Student: What chemistry does a binder face on the lipocalin-like domain-containing protein from Flavobacterium? The designs are 77-residue minibinders.

The target sequence is: MKHKFLALGLAGLFMTSCSSDDDNSNNVNMSLLTTKKWYYVSDRVNGETIPYEDHETCGKDYVEFTTTGTVSHVDVWNCNGNTPETETIPGTYNVTGKNIVINMAGFTLGANVKRLTSETLVLESQYDYDEDGTPETVTQTYTSQP

The starting binder is: MKVYILPASLLSELRSLVKPGESKIIRDPELIEEIEREIEEALKKGNFSGKEFFFIFIDEDEIKVKRKGRRIPVSIQ

Tutor: The site mixes acidic side chains with aromatic and aliphatic ones, so a binder must cover greasy surfaces while accommodating negative charge. Every structure and outcome here comes from computation, with nothing measured in a laboratory.

Student: What does F to M at position 55 do in the first round?

Tutor: Computed binding goes up. On the binder's third strand, phenylalanine rests against target H73 and I89. Methionine keeps those and adds D75 and W77 as the pose shifts, perhaps because a slimmer side chain fits better. This becomes the current lead.

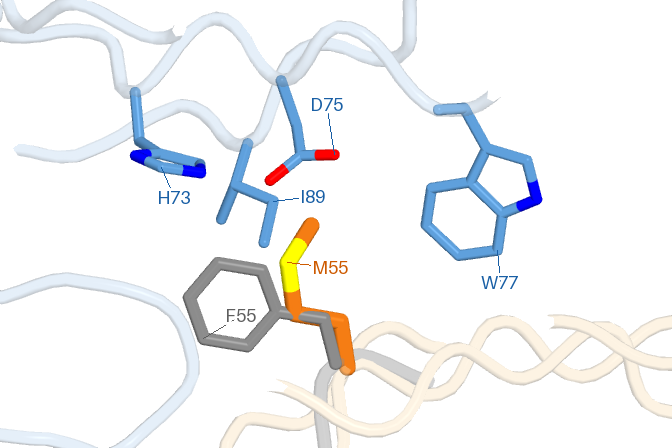
F to M at position 55 beside target H73, D75, W77 and I89, with the old side chain gray, the new one orange and target residues blue. Dashes in these pictures mark polar contacts in a single prediction; only those that persist from model to model count as bonds in the text.

Student: And I to P at position 76?

Tutor: It is predicted to boost binding, and is kept. This loop isoleucine only grazes target E48, and proline finds no lasting partner. The pose moves, possibly through loop stiffening, but the contacts leave the gain unexplained.

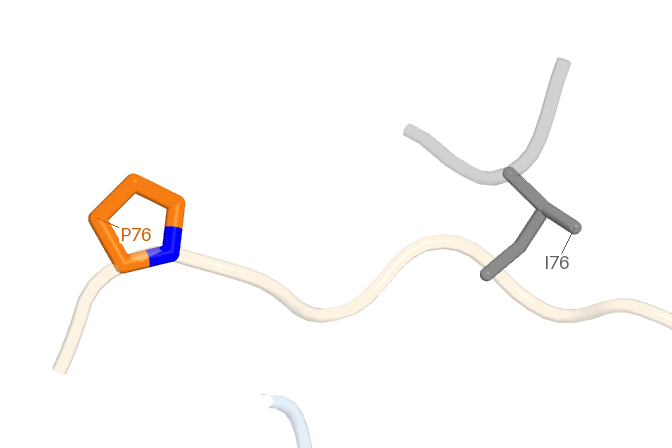
I to P at position 76, with no target residue near enough to draw.

Student: What about F to I at position 57 with I to T at position 72?

Tutor: Computed binding holds about level, so the lead stands. On strand three, isoleucine covers target W77, E87 and I89 as phenylalanine does. Loop position 72 trades packing against target E53 for hydrogen bonds to it.

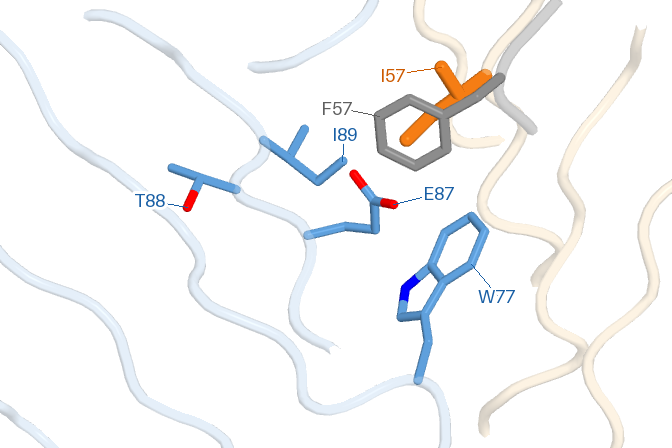
F to I at position 57, with target W77, E87, T88 and I89.

Student: V to P at position 74, plus S to F at position 75?

Tutor: Computed binding goes down. The loop valine's light touch on target T49 disappears, and neither new residue engages the target steadily. So little contact changes that the cause is unclear.

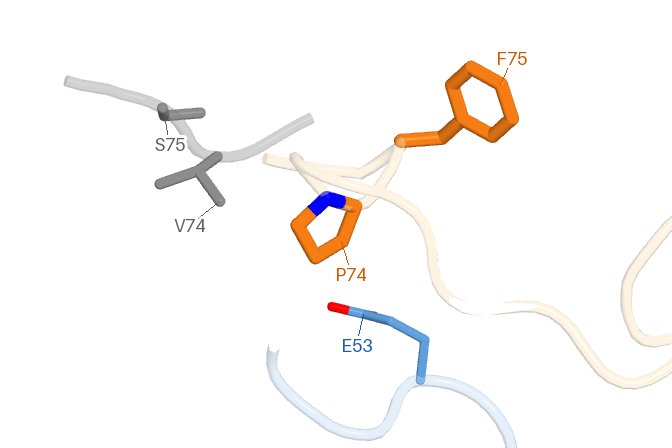
V to P at position 74 and S to F at position 75, with target E53.

Student: How do F to R at position 48 and G to K at position 69 fare?

Tutor: Together they are predicted to diminish binding. Both sit in loops. Arginine still meets target F107, though it probably suits that ring less than phenylalanine does. Lysine keeps glycine's backbone hydrogen bond to target D54 and adds packing there. Binder I5 loses its backbone bond to target A105.

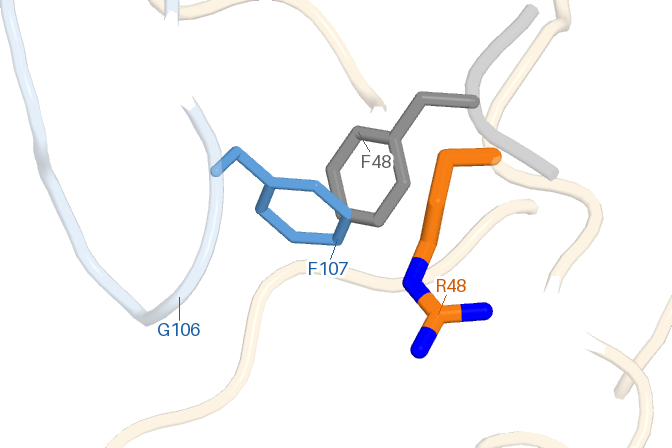
F to R at position 48, with target G106 and F107.

Student: R to Y at position 70?

Tutor: Computed binding drops. This loop arginine makes a salt bridge with target D54 and a hydrogen bond to the E53 backbone. Tyrosine gives up both and lies against target I50 and E53, suggesting that this acidic stretch prefers positive charge.

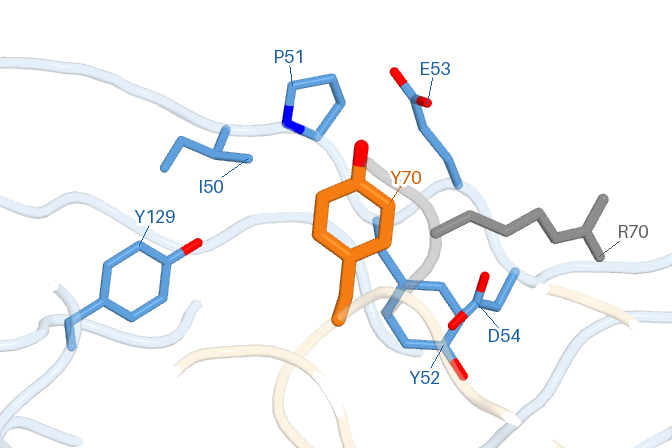
R to Y at position 70, with target I50, Y52, E53 and D54.

Student: What does G to K at position 69 do alone?

Tutor: It is predicted to diminish binding. Lysine again retains the backbone bond and leans on target D54, but forms no salt bridge. Binder I5 loses its bond to target A105, and binder K64 its packing against target E87. A nearby acid apparently does not guarantee that added charge helps.

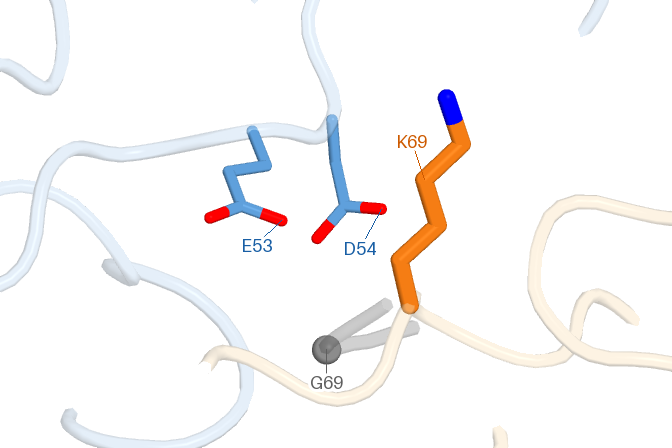
G to K at position 69, with target E53 and D54.

Student: F to R at position 48 with I to P at position 72?

Tutor: Computed binding goes down sharply. Arginine stays against target F107, while proline leaves target E53 and merely brushes Y127 and Q140. Backbone bonds from binder I5 to target A105 and from binder G50 to target D128 vanish. Either mutation could be responsible.

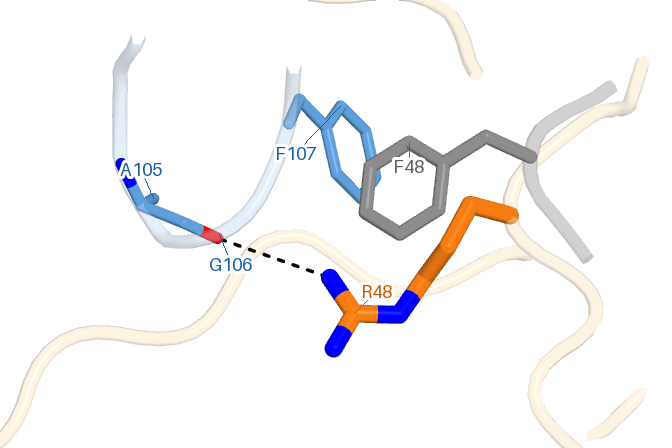
F to R at position 48, with target A105, G106 and F107.

Student: R to H at position 71?

Tutor: Predicted binding weakens. The loop arginine has no regular partner, whereas histidine reaches target Y52. However, binder I5 and K66 lose bonds to the backbone of target A105 and W77, respectively, which may outweigh the addition.

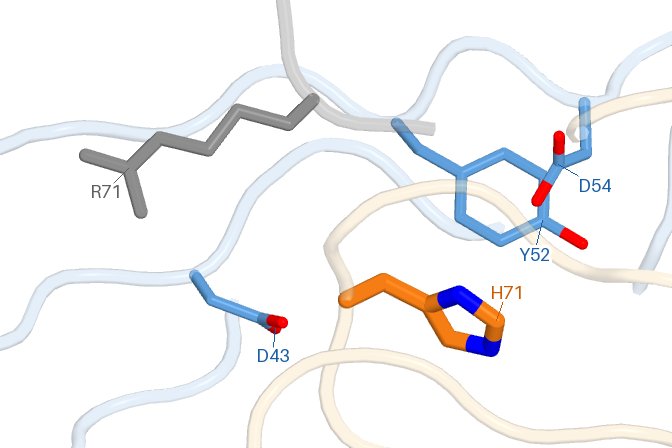
R to H at position 71, with target D43, Y52 and D54.

Student: Suppose we combine F to R at position 48, I to P at position 72 and V to P at position 74?

Tutor: That is predicted to diminish binding greatly. Arginine remains on target F107, but the pose changes and the prolines lose the old contacts with target E53 and T49. The backbone bonds to target A105 and D128 break again.

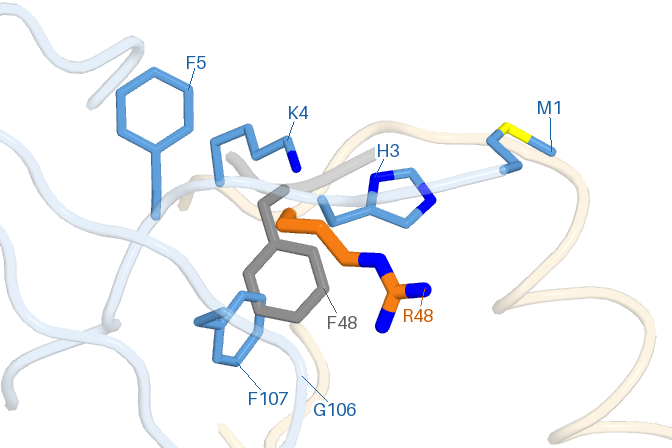
F to R at position 48, with target M1, H3, K4, F5, G106 and F107.

Student: G to A at position 50, F to L at position 53 and K to R at position 66?

Tutor: Computed binding falls a long way. Alanine loses the loop glycine's backbone bonds to target Y127 and D128, and leucine on strand three loses a faint contact with Y127. On strand four, arginine keeps salt bridges to target E56 and D75 and adds D61. The lost backbone bonds are a plausible cause, but are not tested separately.

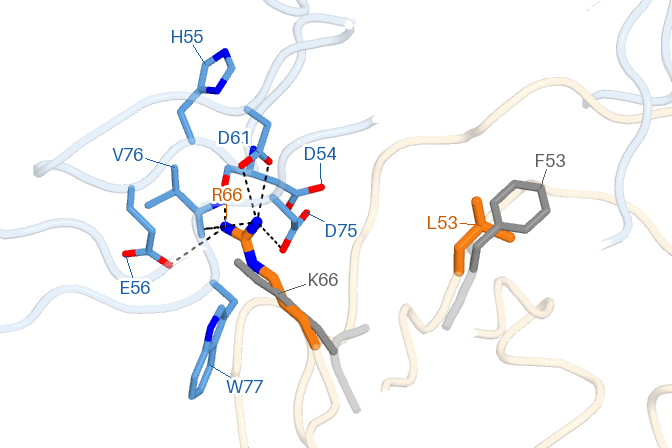
K to R at position 66 and F to L at position 53, with target D54, E56, D61, D75 and W77.

Student: S to F at position 75 by itself?

Tutor: Computed binding goes down steeply. Neither residue holds the target, yet the pose shifts and binder I5 loses its bond to target A105. Any harm seems indirect.

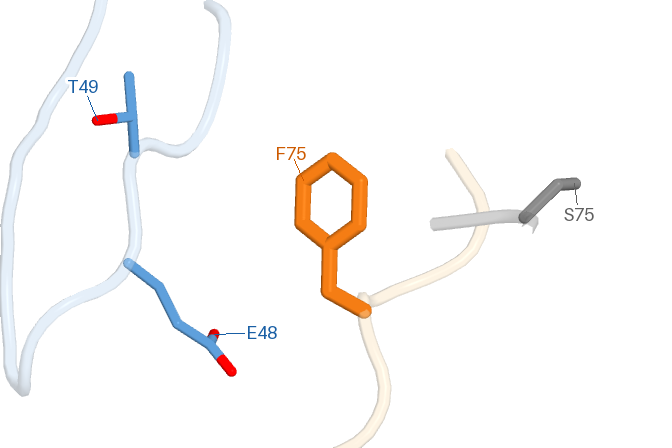
S to F at position 75, with target E48 and T49.

Student: I to V at position 5 with P to L at position 73?

Tutor: The pair is predicted to boost binding and becomes the current lead. On strand one, valine keeps packing against target A105 but gives up the backbone bond, along with I89 and M104. Where the loop proline has no stable contact, leucine nestles against hydrophobic target V63 and I102, and its backbone bonds to Y40 and Q140.

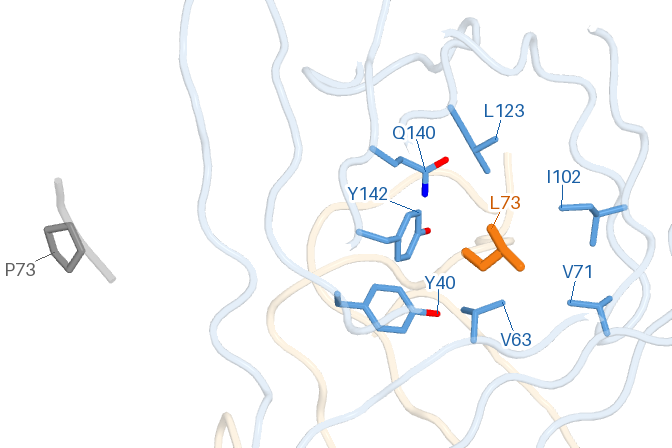
P to L at position 73, with target Y40, V63, I102 and Q140.

Student: V to N at position 5, S to D at position 75 and P to A at position 76?

Tutor: Computed binding goes down by a wide margin. Polar asparagine only skims target A105 and F107. Aspartate gains packing and a backbone bond with target T108, but alanine loses the contacts proline now makes with target F107 and Y127. Poorer hydrophobic cover may be the cost.

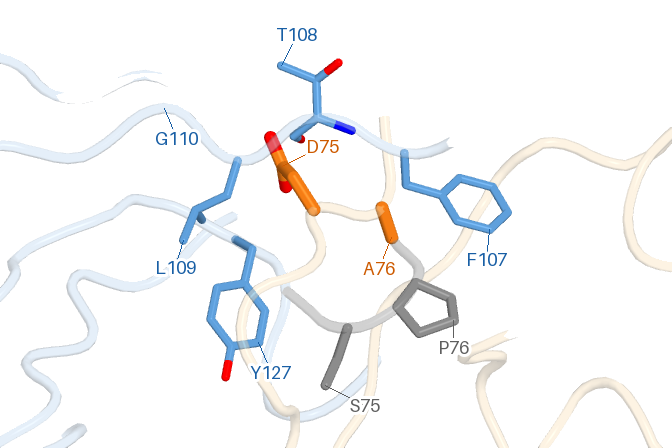
P to A at position 76 and S to D at position 75, with target F107, T108 and Y127.

Student: F to I at position 53?

Tutor: Computed binding declines. A slight touch on target Y127 goes, and binder S23 loses hydrogen bonds to target W77 and N78. The ring may support the binder's own shape, since it contributes little directly.

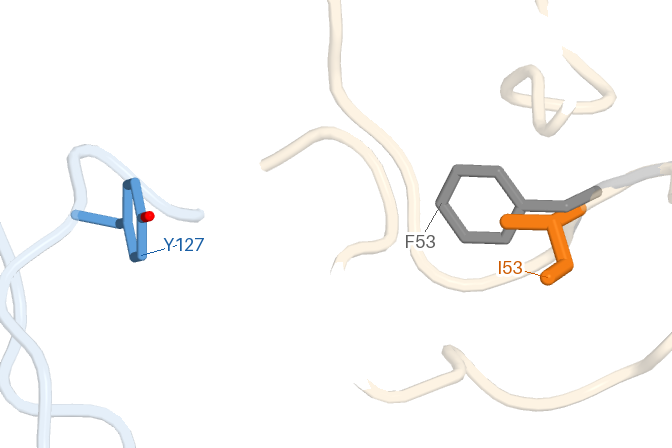
F to I at position 53, with target Y127.

Student: L to P at position 73?

Tutor: It is predicted to diminish binding severely. The pose shifts and proline only rests on target Y40, losing V63, I102 and the backbone bonds. It has neither leucine's reach nor an amide hydrogen to donate. This isolated reversal supports leucine's importance in the current lead.

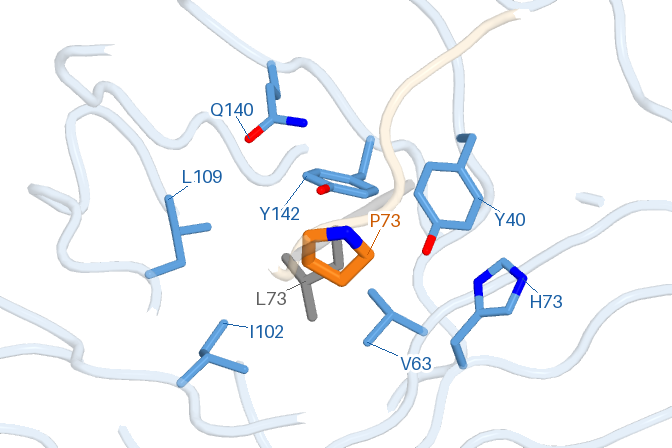
L to P at position 73, with target Y40, V63, I102 and Q140.

Student: M to I at position 55, G to R at position 69 and V to A at position 74?

Tutor: Computed binding goes up, and all three are carried forward. Isoleucine adds target W77 to D75 and I89. Arginine keeps the backbone bond to target D54 and forms the salt bridge that lysine does not. Valine, by now against target I102, M104 and F107 through L109, gives way to alanine on I89 and M104. No mutation can be credited individually.

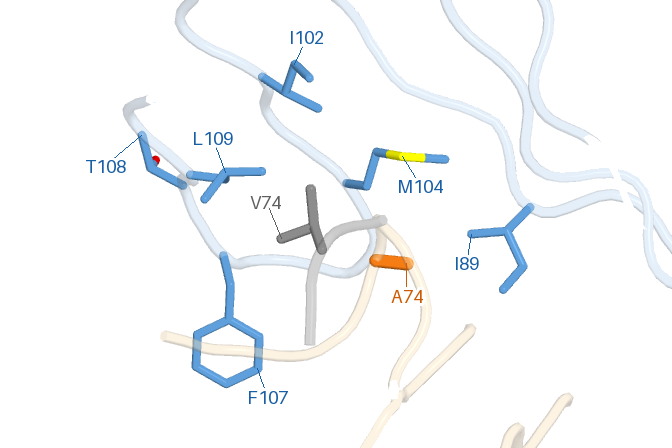
V to A at position 74, with target I89, I102, M104, F107 and L109.

Student: R to N at position 70 with P to F at position 76?

Tutor: They are predicted to diminish binding. Asparagine hydrogen-bonds to the backbone of target P51 and E53, but loses arginine's E53 salt bridge and I50 packing. Phenylalanine meets target L109 instead of F107. The charge loss echoes the tyrosine round, though either mutation may contribute.

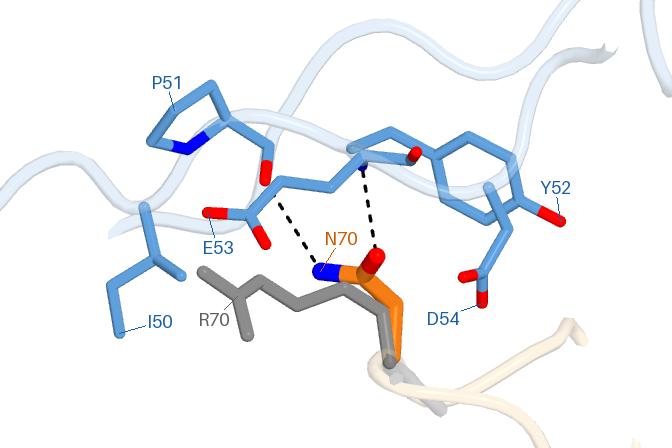
R to N at position 70, with target I50, P51, Y52, E53 and D54.

Student: Which design comes out best?

Tutor: The lead carrying V5, I55, R69, L73, A74 and P76. Its computed binding is far above the start's, with a confidently predicted interface.

Its sequence is: MKVYVLPASLLSELRSLVKPGESKIIRDPELIEEIEREIEEALKKGNFSGKEFFIIFIDEDEIKVKRKRRRILASPQ

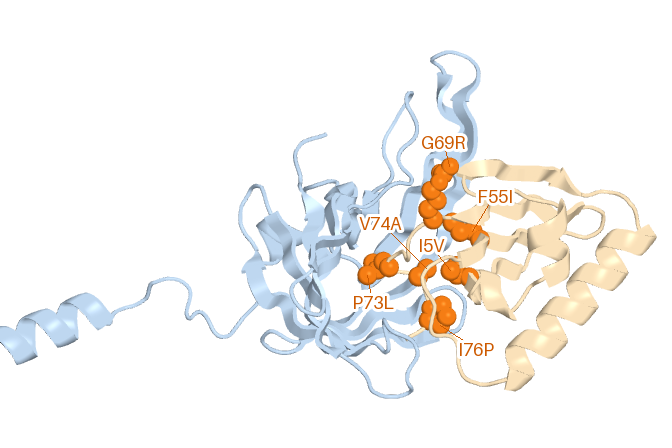
The final complex, with the target pale blue, the binder pale orange and side chains that differ from the start as orange spheres.

Student: So what does this target want?

Tutor: The predictions favor positive side chains facing its acids: binder K64 at target E87, binder K66 and K68 around target E56, D61 and D75, and binder R69 and R70 at target D54 and E53. Of these, position 70 has the clearest support from mutations.

They also favor hydrophobic cover: leucine at binder position 73 against target V63, I102 and M104, an aliphatic residue at 55 over target W77 and I89, and binder F48 and P76 beside target F107. Binder G50 supplies a backbone bond to target Y127. In the backgrounds tried, they disfavor proline at binder position 73, lysine at 69, histidine at 71, phenylalanine at 75, and replacing binder R70 or F53. Arginine at 48 and proline at 72 are suspect too, though only tried in combinations.